The target is an SSCRP protein from the fungus Ceratocystis, possibly a single domain of it. Its site combines a strand, a short helical stretch and several loops, and faces a helical minibinder of 77 residues.

Target sequence: MKFSLASTLLAAVAAVSAAPSKQLDDRSTPAELTFRFHAAAAQYDLSFPADGQFHETGNTELNVNLIDTPGINAMSQCEFKTNGAMALAPTLDTSGNPQVAVGPPQPIIAVKCWGSCVPIYGDCFINGVPQGACCSGYCAANKCRPFQVSVTY

Starting binder: MSKELEEKIEEIKKLLEEGTDESRKKIIEVLIKMIRFGNFSVRIKNLALMYFKAVKKTNDMEEIKEDFEGFVKMVSQ

Predicted complex (target, then binder):
Amino acid sequence: MKFSLASTLLAAVAAVSAAPSKQLDDRSTPAELTFRFHAAAAQYDLSFPADGQFHETGNTELNVNLIDTPGINAMSQCEFKTNGAMALAPTLDTSGNPQVAVGPPQPIIAVKCWGSCVPIYGDCFINGVPQGACCSGYCAANKCRPFQVSVTY
Amino acid sequence: MSKELEEKIEEIKKLLEEGTDESRKKIIEVLIKMIRFGNFSVRIKNLALMYFKAVKKTNDMEEIKEDFEGFVKMVSQ
């Protein structure tokens, strides 16, 4: 398509999706993820570790409009590499499984995710020993929370 | 805050006051509708998604109530 070639090196588009946990626990094995990338009449899967490194899809021809992102909050923990300007929006499938909508539809070149973080309600401390950064960024009363909690005095 | 968002927040608040397993399931349904169909910004939908994941991960209604206060503060900023 004519206008796909005008979408170049706007790395700032990739940064729109980035709110990663930067405090990786070097002692953890990264989670293995499998994302499904949907185009209008075709789809493909990518399995990759959530190790903070870009993993190429190997598919530069399909115009992806929707990505199944099980096992991670892709809007906060992943970055998608594209040649064009891209907007991502969170959504869910009919069963409540996480998805990311891609606008405009375009090839997804690569993805990276940070999955070596403590999930919501996981222990950020056990007996005073830190267990790693929370995926949410919020550790309160030794547990990871989805939001910053109010301090009670 | 939009009228639509205020209505969803009030609906969830009432369900939290009921505090039953059935009301928890209804909160999940409200959150799914907000994320899939709501006329909200990406930021608000991301916050709703965070709360949705929290509500699904715990059976502790007190945790869900406390995190609702955080959700409301975040969407109000």
């Amino acid at each position: 398509m004519k206008f796909s070639l005008a979408s170049t090196l706007l790395a700032a588009v990739a940064a729109v999706s980035a709110a990663p946990s930067k405090q990786l626990d070097d002692r953890s094995t990264p989670a293995e993820l499998t994302f499904r990338f949907h185009a209008a009449a075709a789809q493909y899967d990518l399995s990759f570790p959530a190790d903070g490194q870009f993993h190429e899809t190997g598919n530069t021809e399909l115009n992806v409009n929707l990505i199944d992102t099980p096992g991670i909050n892709a809007m906060s923990q992943c970055e998608f590499k594209t040649n064009g300007a891209m907007a991502l929006a969170p959504t869910l499938d009919t069963s409540g499984n996480p998805q990311v909508a891609v606008g405009p539809p375009q090839p997804i070149i690569a993805v990276k995710c940070w999955g070596s973080c403590v999930p919501i309600y996981g222990d950020c401390f056990i007996n005073g020993v830190p267990q790693g950064a929370c995926c949410s960024g919020y550790c309160a009363a030794n547990k990871c929370r989805p939001f910053q909690v109010s301090v009670t005095y | 805050m939009s009228k639509e968002l205020e209505e969803k927040i009030e609906e969830i608040k009432k369900l939290l006051e009921e505090g039953t397993d059935e009301s928890r399931k209804k909160i999940i349904e409200v959150l799914i509708k907000m994320i899939r169909f709501g006329n909200f910004s990406v930021r608000i939908k991301n916050l709703a998604l965070m709360y949705f994941k929290a509500v699904k991960k715990t059976n502790d209604m007190e945790e869900i109530k406390e995190d609702f206060e955080g959700f409301v503060k975040m969407v109000s900023q």

All structures and changes in binding here come from computation, not experiment. Each mutation is made in the binder and judged against the incumbent, the best design so far.

True or false: relative to the starting design, Asp67Tyr would favor binding to the target.

Prediction: False; it would strongly disfavor binding. Asp67, on binder helix 4, forms a salt bridge with target Arg145, hydrogen-bonds to Tyr121 and rests against Pro146. The mutant cannot be placed reliably on the target. A bulky, neutral ring probably cannot replace the small carboxylate in this polar network. Asp67 stays.

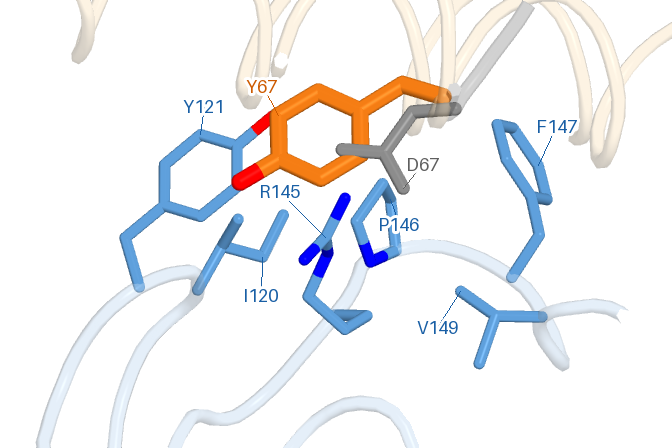
Asp67Tyr laid onto the earlier design's pose, with the old side chain gray, the new one orange, and target residues including Tyr121, Arg145 and Pro146 blue. Dashes in these pictures mark polar contacts in a single prediction; the description keeps to bonds found in a majority of the models.

Does the binder bind the target better with Ile32Tyr?

Prediction: Yes, better. On binder helix 2, isoleucine meets only target Leu92, whereas tyrosine also reaches Thr94 and Gly96. That longer reach may explain the gain. Elsewhere, binder Lys57 gains a hydrogen bond to the backbone of target Ile120, while binder Arg36 loses some packing. Tyr32 is carried forward.

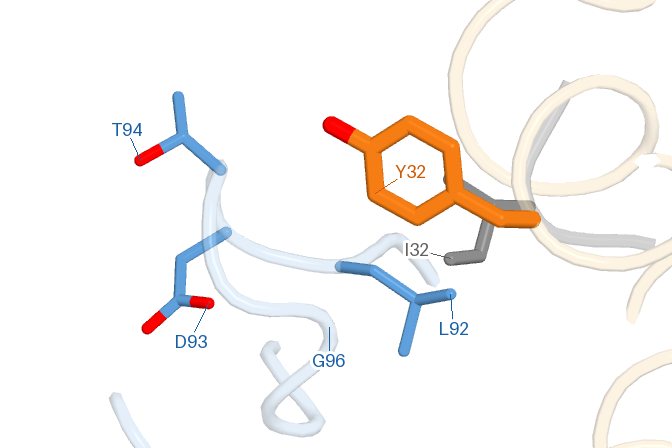
Ile32Tyr with target Leu92, Asp93, Thr94 and Gly96.

Does Glu69Ile raise binding?

Prediction: It does. Glu69, on binder helix 4, has no steady target contact, and isoleucine only grazes target Ser150. Binder Lys45 picks up contact with target Pro90, but these small changes do not clearly explain the gain. Ile69 joins the incumbent.

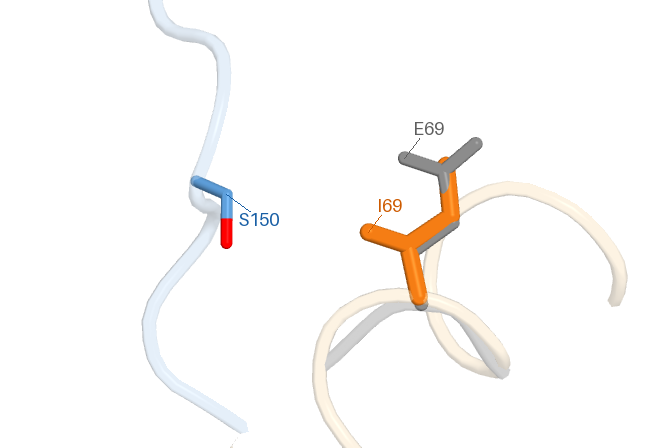
Glu69Ile with target Ser150.

What is the binding consequence of Met50Leu?

Prediction: Essentially unaltered binding. Met50, on binder helix 3, lies against target Ile120, Ser136, Pro146 and Phe147. The shorter, branched leucine retains only Phe147, suggesting that the other contacts add little. The incumbent keeps methionine.

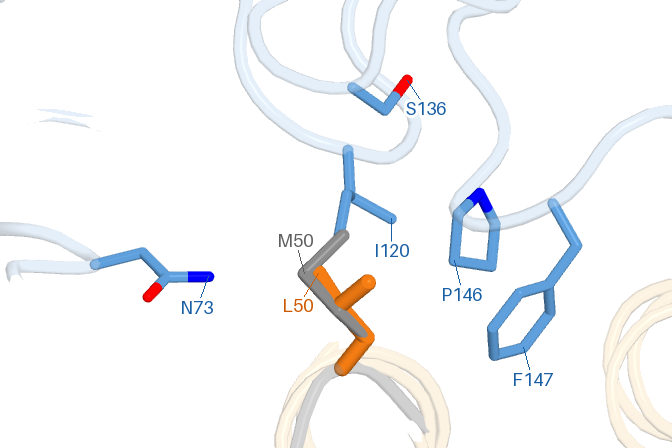
Met50Leu with target Ile120, Ser136, Pro146 and Phe147.

Is binding increased, decreased or unchanged by Ile35Glu?

Prediction: Greatly decreased. Ile35, on binder helix 2, covers Thr91 and Leu92 of the target strand, and the mutant has no dependable bound arrangement. Burying a charge against this largely nonpolar patch is probably costly. Ile35 stays.

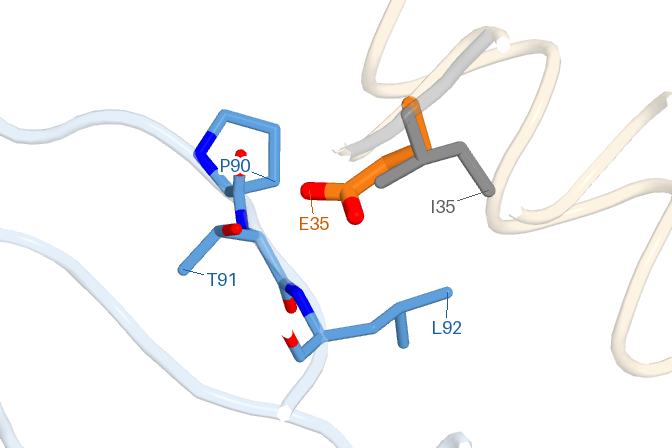
Ile35Glu laid onto the earlier design's pose, with target Pro90, Thr91 and Leu92.

True or false: relative to the incumbent, Phe71Leu would favor binding.

Prediction: False; it would disfavor binding. Both side chains touch target Phe147 from binder helix 4, so no partner is lost. The larger aromatic ring may fit against Phe147 more fully than leucine can. Phe71 is retained.

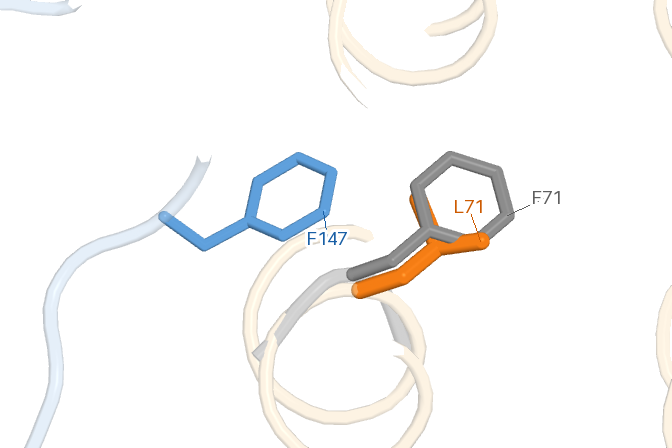
Phe71Leu with target Phe147.

Does the binder bind better with Lys53Met?

Prediction: Yes, better. Lys53, on binder helix 3, only brushes target Ile72 and Asn73, while methionine settles against Asn73. A flexible, uncharged chain plausibly sits more easily here than one whose charged tip needs water. Met53 is carried forward.

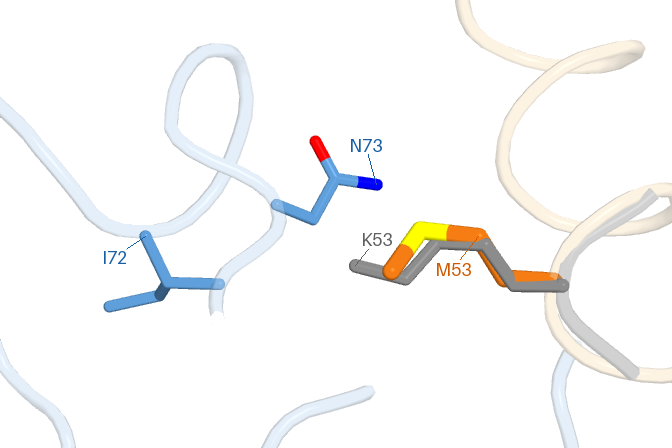
Lys53Met with target Ile72 and Asn73.

Does Met50Asp raise binding?

Prediction: It doesn't; binding is about flat. Aspartate keeps target Phe147 and trades contact with Ile120 and Pro146 for a hydrogen bond to Asn73. Binder Asn46 and Leu49 also engage target Asn73, but binder Tyr32 loses the hydrogen bond it makes in the incumbent to the backbone of target Asp93. Gains and losses may cancel, and the incumbent stands.

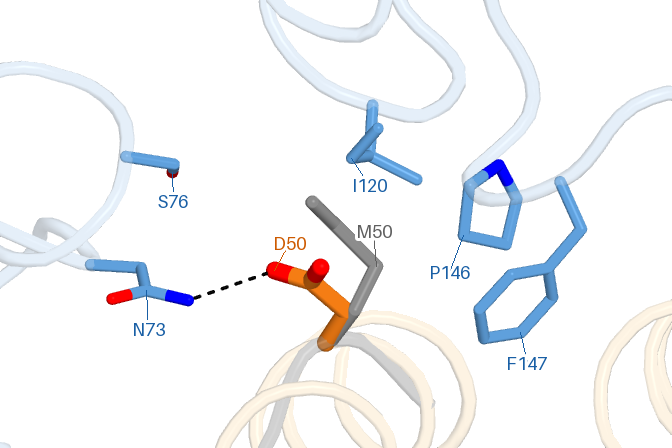
Met50Asp with target Asn73, Ile120, Pro146 and Phe147.

What does Lys45Gln mean for binding?

Prediction: Reduced binding. Either side chain on binder helix 3 leans on target Pro90. The hydrogen bond from binder Tyr32 to target Asp93 disappears, but Met50Asp loses it too without a net penalty, so the contacts leave this drop unexplained. Lys45 stays.

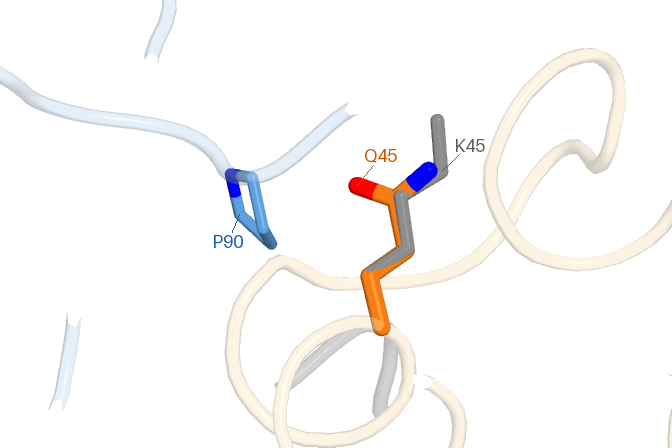
Lys45Gln with target Pro90.

Is binding increased, decreased or unchanged by Tyr51Leu?

Prediction: Roughly unchanged. Leucine, like tyrosine, meets target Phe147 from binder helix 3. Nonpolar contact seems sufficient here, without a ring or hydroxyl. The incumbent keeps Tyr51.

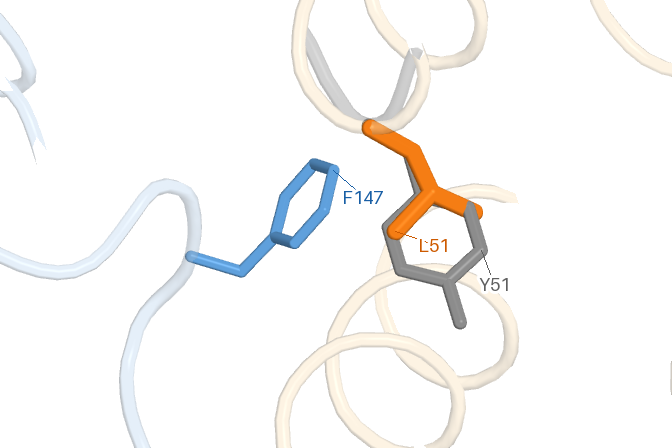
Tyr51Leu with target Phe147.

True or false: relative to the incumbent, Met50Trp would favor binding.

Prediction: False; binding would be largely unaffected. Tryptophan keeps target Ile120 and Phe147, gives up Pro146, adds Asn73, Cys135 and Ser136, and hydrogen-bonds to Ser76. Meanwhile, binder Asn46 exchanges packing against target Met75 and Pro90 for hydrogen bonds to Asn73 and Ser76. With leucine, aspartate and tryptophan all comparable to methionine, binder position 50 appears tolerant, and a wider footprint need not help. Met50 remains.

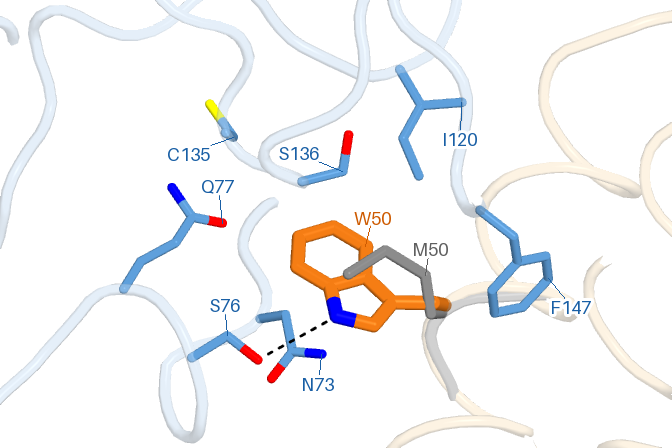
Met50Trp with target Asn73, Ser76, Ile120, Cys135, Ser136 and Phe147.

Does the binder bind better with Tyr32Lys?

Prediction: No, about the same. Lysine preserves contact with target Leu92 and Gly96, and hydrogen-bonds to the backbone of Thr94 in place of Asp93. This suggests that a long side chain with a polar tip serves here, whether aromatic or not. Tyr32 is kept.

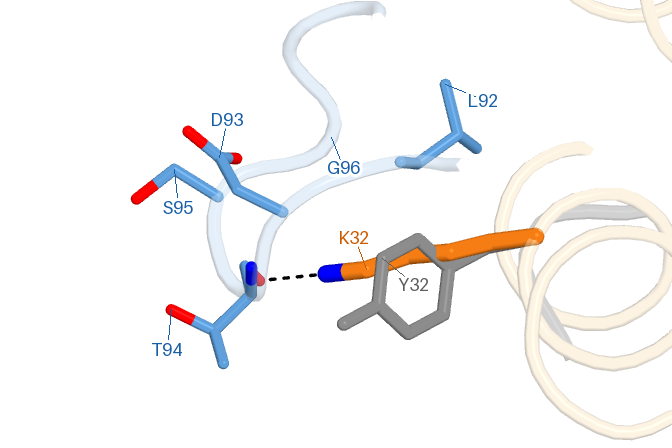
Tyr32Lys with target Leu92, Asp93, Thr94 and Gly96.

Does Ala54Asp raise binding?

Prediction: It doesn't; it lowers it sharply. Ala54, on binder helix 3, nestles among target Ile120, Tyr121 and Pro146. Aspartate gains a salt bridge to target Lys143 but loses Ile120 and Pro146, and binder Tyr32, Asn46 and Met53 also lose contacts. The salt bridge apparently cannot repay the cost of a larger, charged group in a snug nonpolar space. Ala54 stays.

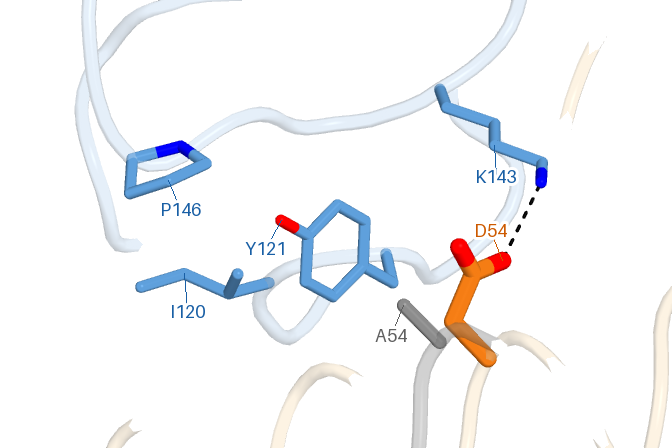
Ala54Asp with target Ile120, Tyr121, Lys143 and Pro146.

What is the binding consequence of Arg36Tyr?

Prediction: Reduced binding. Arg36, on binder helix 2, hydrogen-bonds to the backbone of target Leu92 and lies against Thr94. Tyrosine merely skims target Thr91 and Leu92, probably because its rigid ring cannot place a donor where flexible arginine does. Arg36 is retained.

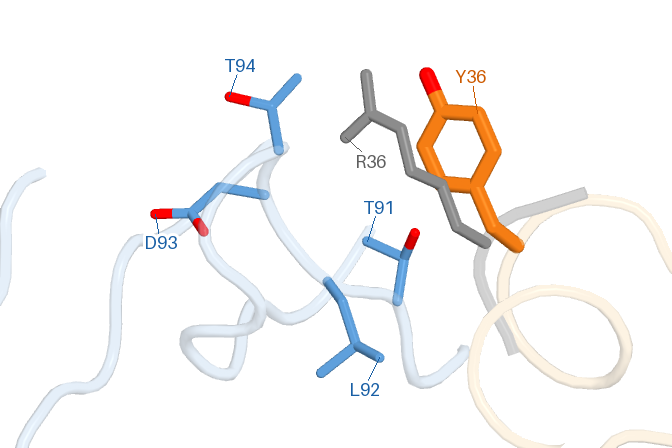
Arg36Tyr with target Thr91, Leu92, Asp93 and Thr94.

Is binding increased, decreased or unchanged by Lys57Glu?

Prediction: About unchanged. Lys57, on binder helix 3, rests against target Tyr121, which glutamate scarcely reaches. Neither that contact nor the positive charge seems to matter much. The incumbent stands.

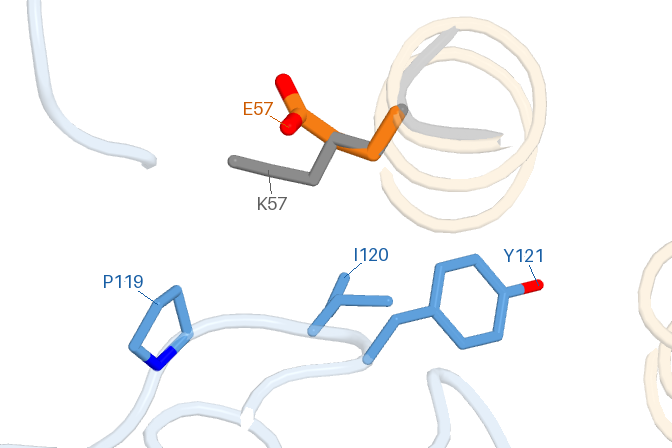
Lys57Glu with target Pro119, Ile120 and Tyr121.

True or false: relative to the incumbent, Asn46Met would favor binding.

Prediction: False; binding would be much the same. Both side chains contact target Met75 and Pro90 from binder helix 3. The more hydrophobic methionine finds no new partner, which may be why it adds nothing. Asn46 stays.

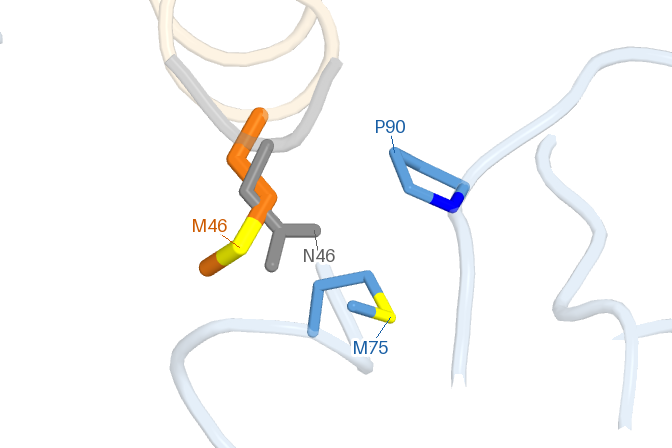
Asn46Met with target Met75 and Pro90.

The best design overall is Ile32Tyr+Lys53Met+Glu69Ile. It is predicted to bind far better than the starting design, and its interface is modelled with confidence.

Final binder: MSKELEEKIEEIKKLLEEGTDESRKKIIEVLYKMIRFGNFSVRIKNLALMYFMAVKKTNDMEEIKEDFIGFVKMVSQ

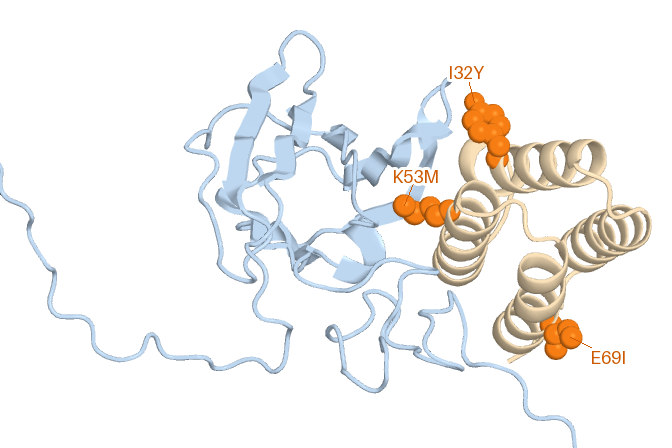
The whole final complex, with the target pale blue, the binder pale orange and the side chains of Ile32Tyr+Lys53Met+Glu69Ile as orange spheres.

The predictions favor a binder that holds two regions of this target. Along the strand around target Leu92, they favor nonpolar Ile35, the backbone hydrogen bond from Arg36, and a long, polar-tipped tyrosine or lysine at binder position 32. At the loops bearing target Tyr121, Arg145, Pro146 and Phe147, they favor the binder's small Ala54, acidic Asp67 and aromatic Phe71. Uncharged Met53 on the binder helps beside target Asn73, and binder Ile69 and Lys45 are preferred for less evident reasons.

Binder positions 46, 50, 51 and 57 tolerate the substitutions tried, without gain. The changes most to avoid, by these predictions, are a negative charge at binder position 35 or 54, even one that offers a salt bridge, and a bulky neutral ring in place of Asp67.